A minibinder against a bacterial peptidoglycan-associated protein

The target was a peptidoglycan-associated protein from the candidate phyla of Bacteria: MSRSSCSQAVRPAPAPAPAPARPAPPKEYRADDALKPIYFAFDAAVVRPGDAKILDASAQWLNANPGFLLLVEGHCDERGTNDYNLALGDRRAKAAMNYLVAQGIKSDRITIVSYGEERPACTEHNEACWAKNRRSQFLIKER

The starting binder was a helical protein of 77 residues: QSRRERMREMLEEMAGFLSDEEKAYMKENGLSLDDLEDYAEAFSDPGYRKQFEAFLEASRDSPNYAFWLALYEKLTQ

This is the structural model for those sequences.
């Protein structure tokens, strides 16, 4: 059986989008080496067991640094429609947020945004590159 | 027999009963038997099972839902 592209999974009729995604992160959010990205298998939004350890460390950092707010960006590789990937990115950001909340981080410290496929970390058309795009990325700012 | 050795034996049997579609999904997405071992070990934690079940519920319309459901069912038996 051939592997179909994500674009072949399109539903028969496009639904009206839910409330539009808010693509731009708030001003002043910055990456920090303490908060490493996590990655996802194709078409999945579940935290990988190995990446749960990364989120445990992130939660410890956030608990030790209560003056910081977190932005979680959800990202996808290019396969699939823009609307499908916008929703998938939202689920990836929510998965990371929900994990951190379960570790004791208050949800009011966390903002999520999905960029779908529109902000690739890698643009080549191969699995090594696509794996880099399937991620939740973390940015911080002071309260 | 160590717990890890029993788990590896179960996964080798599981690889023998994965469908061709499931095997193709694993290969194309870089999922190895080592990854399946990691999932199997993680599923012993009730917190992770709850997270994975929430992922399954949210993914019912995904074209790959059947793979993830089968993985969960096979590794939690």
């Amino acid at each position: 059986m051939s592997r179909s592209s994500c674009s072949q999974a399109v539903r028969p009729a496009p639904a009206p989008a839910p409330a539009p995604a808010r693509p731009a992160p708030p001003k002043e959010y910055r990456a920090d080496d303490a908060l490493k990205p996590i990655y996802f298998a194709f078409d999945a939004a579940v935290v990988r067991p190995g990446d749960a350890k990364i989120l445990d460390a992130s939660a410890q950092w956030l608990n030790a640094n209560p003056g910081f707010l977190l932005l979680v960006e959800g990202h996808c590789d290019e396969r699939g429609t823009n609307d499908y990937n916008l929703a998938l990115g939202d689920r990836r950001a929510k998965a990371a947020m929900n994990y951190l909340v379960a570790q004791g981080i208050k949800s009011d410290r966390i903002t999520i945004v999905s960029y779908g496929e529109e902000r690739p970390a890698c643009t080549e058309h191969n699995e090594a590159c696509w794996a880099k795009n399937r991620r939740s990325q973390f940015l911080i700012k002071e309260r | 027999q160590s717990r890890r050795e029993r788990m590896r034996e179960m996964l080798e049997e599981m690889a023998g009963f994965l469908s061709d579609e499931e095997k193709a999904y694993m290969k194309e997405n870089g999922l190895s038997l080592d990854d399946l071992e990691d999932y199997a070990e993680a599923f012993s934690d009730p917190g992770y099972r709850k997270q994975f079940e929430a992922f399954l519920e949210a993914s019912r319309d995904s074209p790959n839902y059947a793979f993830w459901l089968a993985l969960y069912e096979k590794l939690t038996q």

The site centred on a target loop, Ala41 to Arg48, and the adjoining Pro49. This stretch offered nonpolar side chains, backbone groups open to hydrogen bonding, and the charges of Asp43 and Arg48. Beside it ran a target helix bearing Tyr84, Leu88, Arg91 and Ala95.

All structures and binding outcomes here were computed, not measured. Each design was made by replacing binder residues in the best sequence so far, called the reference, and was then compared with it.

The first design combined Asn29→His and Asp38→His. Asn29 had rested against target Phe42, and Asp38 against target Pro49. Binding was expected to be far weaker than the reference's. No reliable complex emerged, so neither histidine could be singled out.

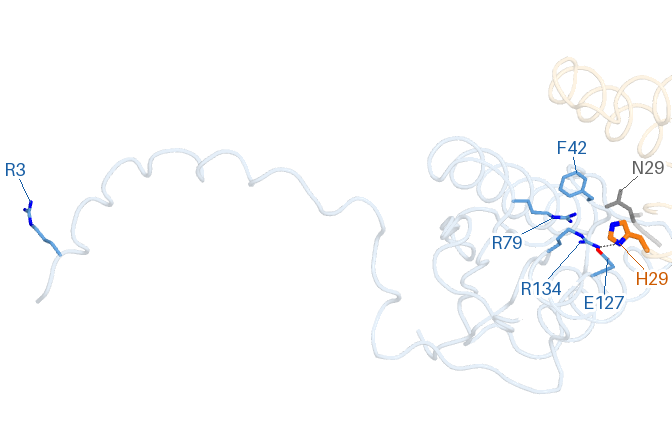
Asn29→His near target Phe42, Arg79 and Arg134, with the old side chain gray, the new one orange and target residues blue. Dashes in these pictures mark polar contacts in a single prediction; the text follows the consensus of the predictions, so the two can differ.

Tyr48→Phe came with Phe55→Ala. Tyr48 had hydrogen-bonded to the target's Val47 backbone and touched Pro49, while Phe55 covered target Ala44, Ala45 and Val46. The variant was predicted to associate less readily. Its placement was uncertain, but losing either the hydroxyl or the ring could have contributed.

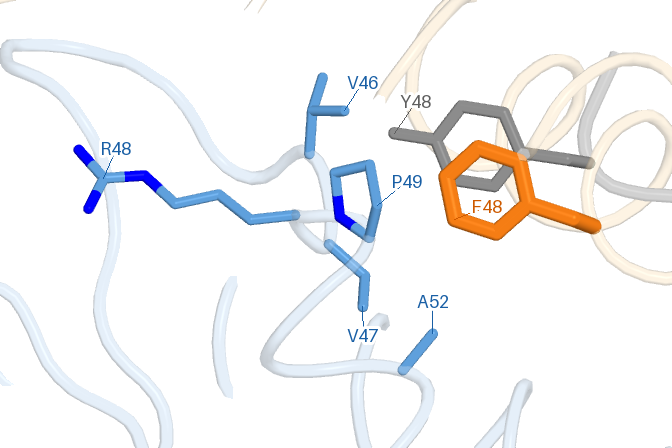
Tyr48→Phe beside target Val47, Arg48 and Pro49.

Phe55→Tyr was paired with Gln51→Asp, where the glutamine had lain against target Val47 and bonded to its backbone. Predicted affinity fell steeply, leaving no dependable structure. Aspartate cannot donate a hydrogen bond as glutamine does, and the added hydroxyl may have suited the nonpolar patch poorly.

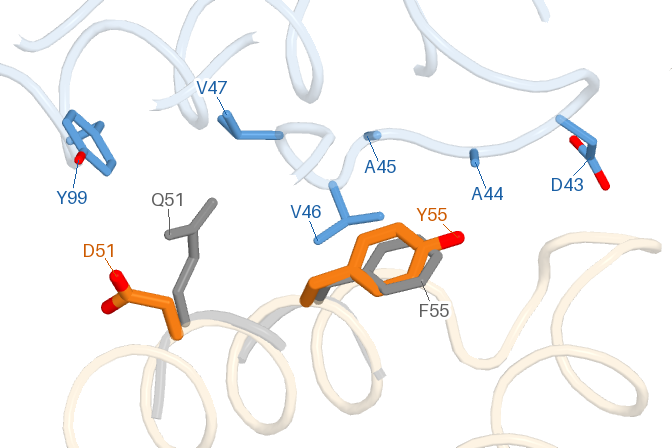
Phe55→Tyr and Gln51→Asp, overlaid on the earlier complex, along target Ala44 to Val47.

Phe55→Ile changed only the residue covering target Ala44 to Val46. Much weaker binding was expected, and the binder could not be placed with confidence. Nonpolar character alone was apparently insufficient here; a side chain branched close to the backbone may have fitted badly.

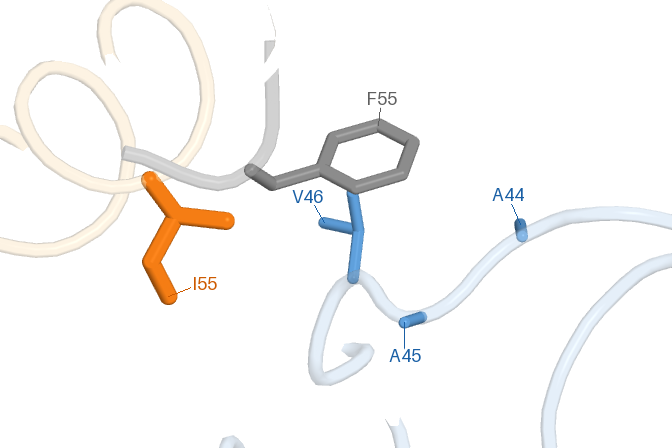
Phe55→Ile facing target Ala44, Ala45 and Val46.

Trp68→Ala removed an indole that had lain on target Ala41 and Ala44. The modelled binder associated far less readily and found no clear orientation. Such small target residues probably needed a large partner to reach and cover them.

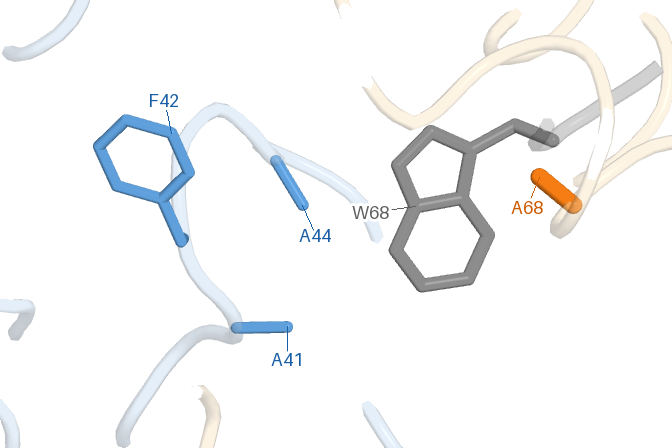
Trp68→Ala near target Ala41, Phe42 and Ala44.

In the design with Glu21→Gly and Phe52→Leu, the glutamate had made no lasting target contact, whereas the phenylalanine had met target Val46. Computed affinity dropped sharply, and the complex was poorly defined. Leucine may have covered the valine less well, or glycine may have loosened the binder's second helix.

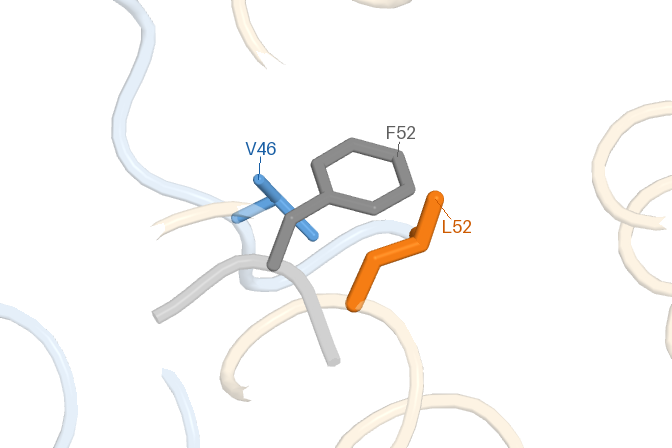
Phe52→Leu opposite target Val46.

Glu28→Asp and Pro63→Ser altered residues that had only grazed target Glu127 and Asp43, respectively. Binding was expected to be weaker than the reference's. No trustworthy arrangement resulted, and those faint contacts did not explain the loss.

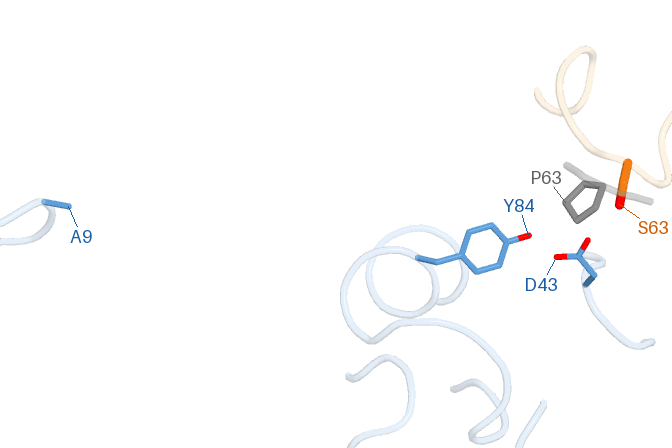
Pro63→Ser near target Asp43 and Tyr84.

Asp38→Glu and Tyr39→Phe changed neighbours that both leaned on target Pro49. This variant was predicted to associate more readily and became the reference. Both new residues stayed on the proline, while binder Asn29 gained target Ala41 and binder Tyr48 gained target Arg48 and Ala52. Together the replacements may have seated the binder more closely along the loop.

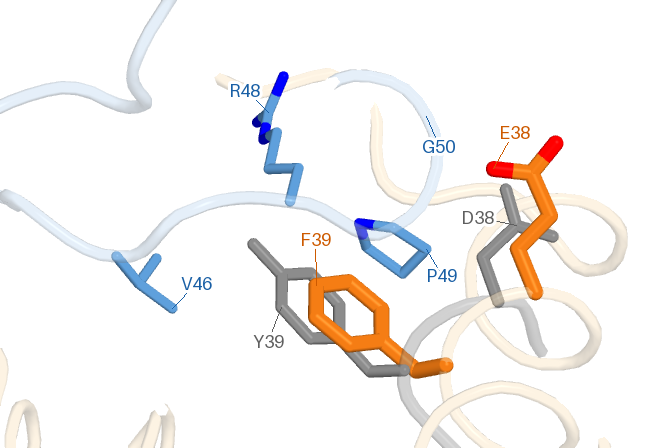
Tyr39→Phe and Asp38→Glu around target Arg48, Pro49 and Gly50.

Glu28→Ile was combined with Phe52→His. Glu28 now formed a salt bridge with target Arg79, although close to the like charge of target Glu127, and Phe52 still met target Val46. Predicted affinity decreased greatly, with no credible complex. Loss of the ion pair and a polar ring against valine were both plausible causes.

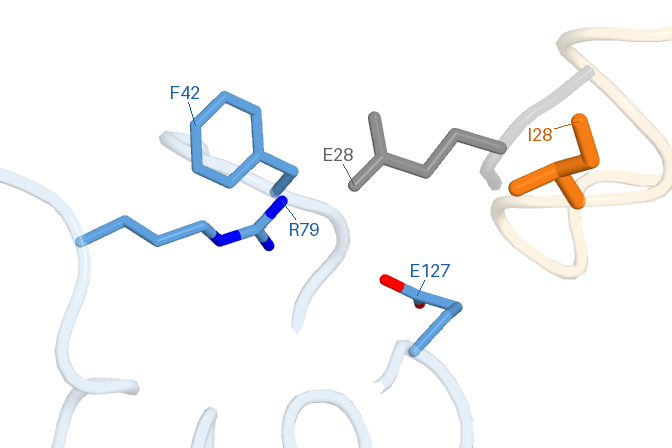
Glu28→Ile near target Phe42, Arg79 and Glu127.

Asn29→Met replaced an amide that touched target Ala41 and bonded to the Phe42 backbone. Weaker binding was expected. Methionine lay against Phe42 with a hydrogen bond between their backbones, and new contacts included a salt bridge from binder Asp35 to target Arg48. However, binder Tyr25 lost both its hydrogen bond and its packing with Phe42, which may have outweighed the gains.

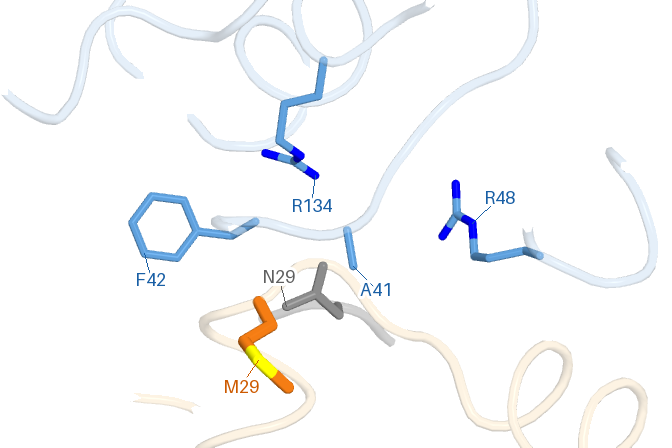
Asn29→Met beside target Ala41 and Phe42.

Asn29→Asp changed the same amide, while Phe39→Arg replaced a ring on target Pro49. The variant was predicted to associate much less readily. Its geometry remained unresolved, but either new charge could have been costly to bury against these largely nonpolar surfaces.

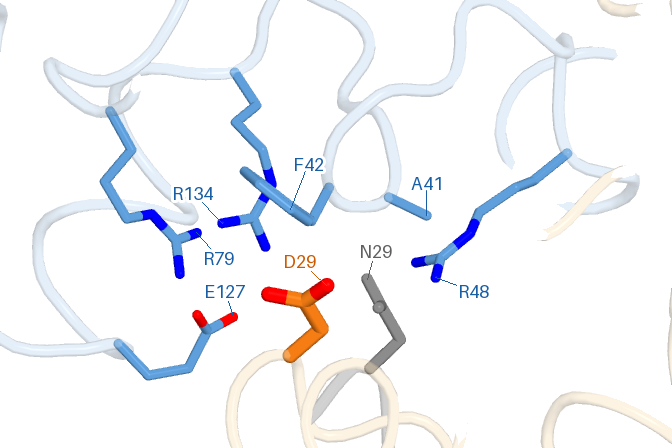
Asn29→Asp, overlaid on the earlier complex, near target Ala41, Phe42 and Arg134.

Phe39→Leu and Pro63→Asn replaced that ring on target Pro49 and the proline skimming target Asp43. Computed affinity fell a long way, and no convincing complex formed. Aromatic faces stack well on proline, which leucine may have failed to reproduce, though its effect was not isolated.

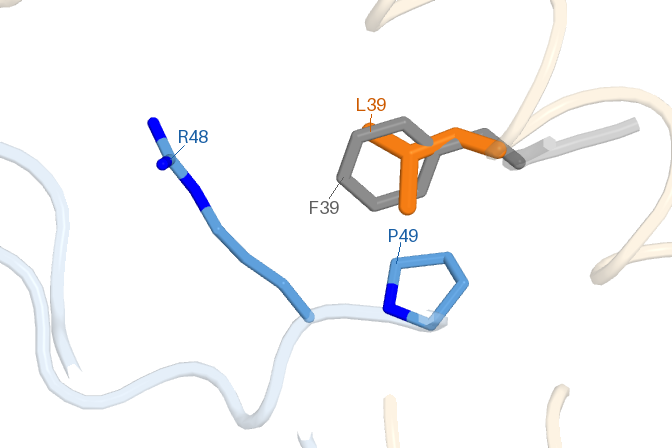
Phe39→Leu, overlaid on the earlier complex, beside target Arg48 and Pro49.

Phe55→Asn came with Ser62→Leu. Phe55 had covered target Ala44 to Val46, and Ser62 had hydrogen-bonded to target Asp43. Binding was expected to be stronger, and this design became the reference. Asn55 bonded to the target backbone at Ala45 and Val46, while Leu62 reached target Ala44, Tyr84 and Leu88. Binder Glu38 gained a salt bridge to target Lys53, though binder Gln51 lost its bond to Val47. Backbone pairing and new packing on the target helix may jointly have more than repaid the missing ring.

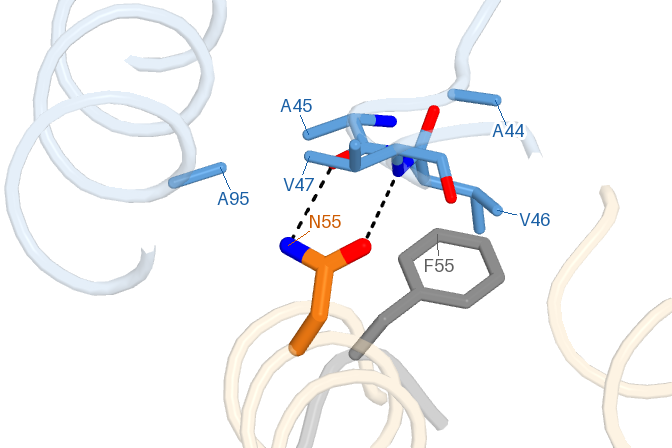
Phe55→Asn alongside target Ala45, Val46 and Ala95.

Ala58→Leu and Pro63→Lys affected an alanine that just reached target Arg91 and a proline now resting on target Asp43. Predicted affinity held about level, and the reference was kept. Leu58 met target Lys94 and Ala95, and the new residues made backbone hydrogen bonds to Arg91 and Asp43. Losses elsewhere, including the bridge to target Lys53, may have cancelled the benefit.

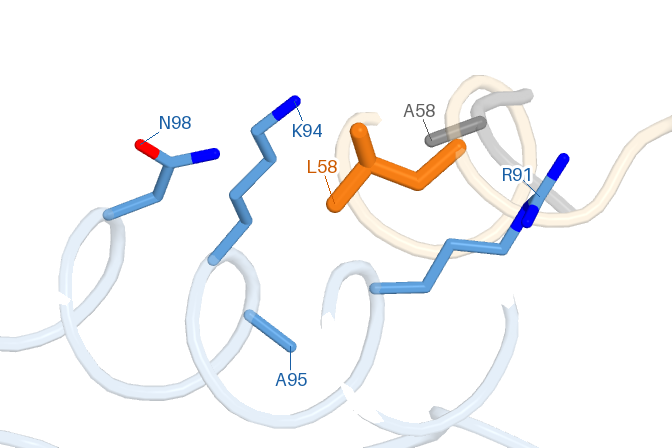
Ala58→Leu near target Arg91, Lys94 and Ala95.

Ser59→Thr added a methyl group to a residue that brushed target Ala45. Stronger binding was expected, and the replacement was carried forward. Threonine made only glancing contact with target Ala45 and Arg91, so the contacts left the gain unexplained.

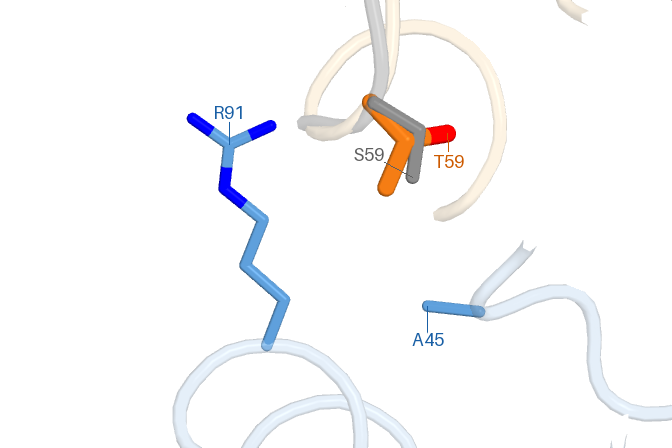
Ser59→Thr near target Ala45 and Arg91.

Ala58→Asn and Pro63→Tyr again changed the residues next to target Arg91 and Asp43. The modelled variant associated far less readily and had no settled position. Tyrosine might have crowded the loop, or asparagine, a poor helix former, might have disturbed the binder's fourth helix.

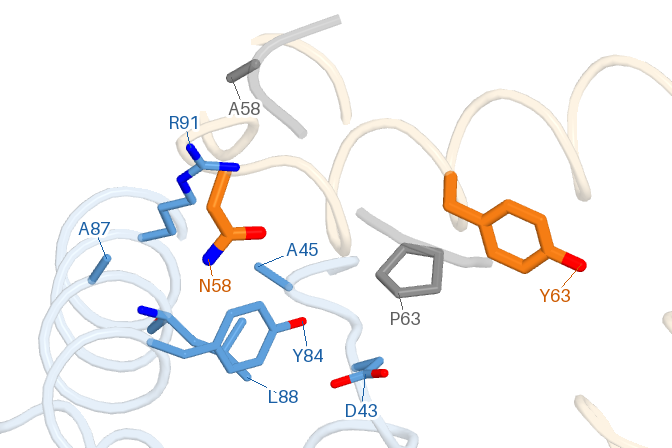
Pro63→Tyr and Ala58→Asn, overlaid on the earlier complex, near target Asp43, Tyr84 and Arg91.

Tyr25→Gln was paired with Asp61→His. Tyr25 had pressed on target Phe42 and bonded to its backbone, and Asp61 had formed a salt bridge with target Arg91. Computed affinity declined steeply. Gln25 made no persistent contact, His61 scarcely reached the arginine, and the bridges to target Arg79 and Lys53 also disappeared. The binder seemed to have lost its hold on both loop and helix.

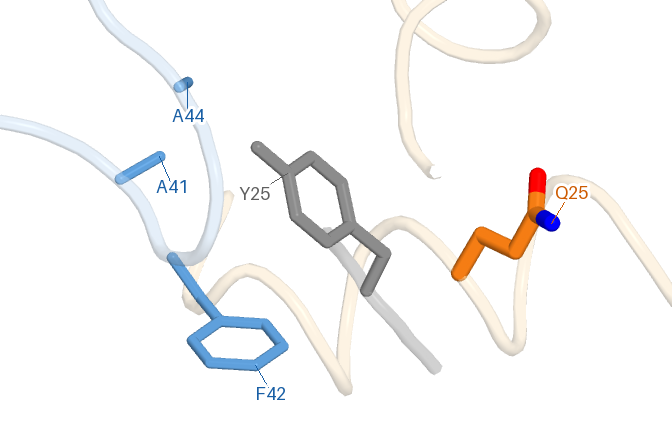
Tyr25→Gln beside target Ala41, Phe42 and Ala44.

Asn55→Asp came with Leu62→Ser. In the reference, Asn55 bonded to the target backbone at Ala45 and Val47, and Leu62 touched target Ala44 and Leu88. Far weaker binding was expected, with no reliable structure. Aspartate cannot donate to backbone carbonyls and serine offers little nonpolar surface, so either could have been responsible.

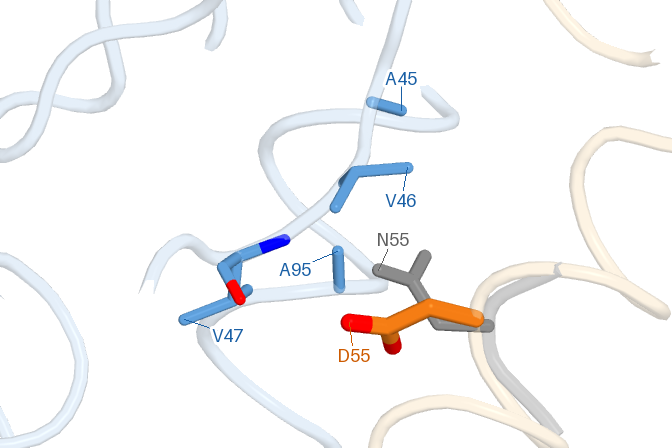
Asn55→Asp, overlaid on the earlier complex, near target Ala45, Val46 and Val47.

Ser44→Lys was combined with Asn64→Ala. Binder Ser44 had no regular target partner, while Asn64 bonded to the target's Phe42 backbone. The variant was predicted to associate more readily and became the reference. Lys44 likewise found no steady partner, and Ala64 settled against target Asp43, as did binder Leu62. Binder Asn55 exchanged its backbone bonds for packing on target Val46 and Ala95, and the bridge to target Lys53 was lost. A smaller residue at position 64 may have allowed a closer fit, although the lysine could also have contributed.

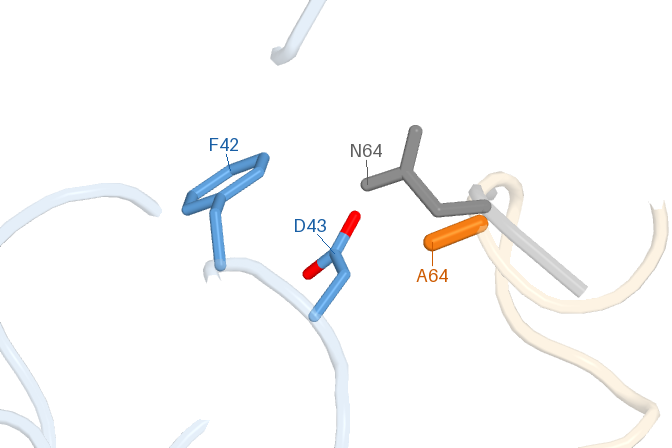
Asn64→Ala near target Phe42 and Asp43, with the earlier binder overlaid on the new complex.

That design was the best overall, with predicted binding far stronger than at the start. It carried Asp38→Glu, Tyr39→Phe, Ser44→Lys, Phe55→Asn, Ser59→Thr, Ser62→Leu and Asn64→Ala.

Its sequence was: QSRRERMREMLEEMAGFLSDEEKAYMKENGLSLDDLEEFAEAFKDPGYRKQFEANLEATRDLPAYAFWLALYEKLTQ

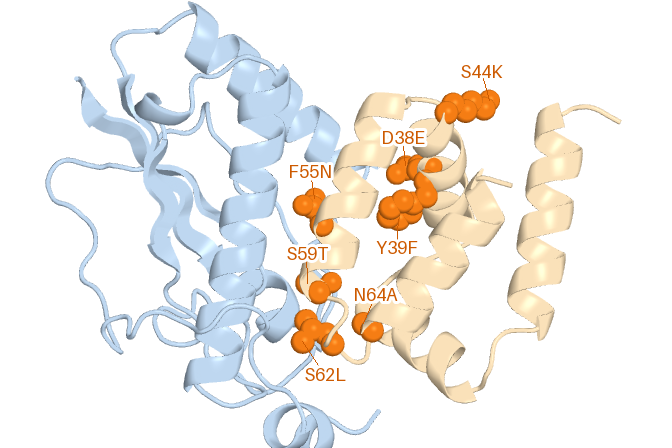
The whole final complex, with the target pale blue, the binder pale orange and side chains that differ from the start as orange spheres.

The predictions favored a binder that lined the target loop with aromatic side chains: Tyr25 on target Phe42, Phe39 and Tyr48 on Pro49, Phe52 on Val46, and Trp68 over Ala44 and Val46. Of these, only Trp68 was replaced on its own. Binder Tyr25, Asn29 and Tyr48 supplied hydrogen bonds to the loop's backbone, while the acidic Glu28 and Asp61 paired with target Arg79 and Arg91.

They also favored a neutral amide at binder position 55 together with leucine at 62, threonine at 59, and, within their paired replacements, glutamate at 38 and alanine at 64. The clearest things to avoid were alanine at 68, isoleucine at 55 and methionine at 29. Paired replacements further argued against giving up tyrosine at 25 or phenylalanine at 39 and 52, and against placing aspartate near the loop's backbone at 29, 51 or 55.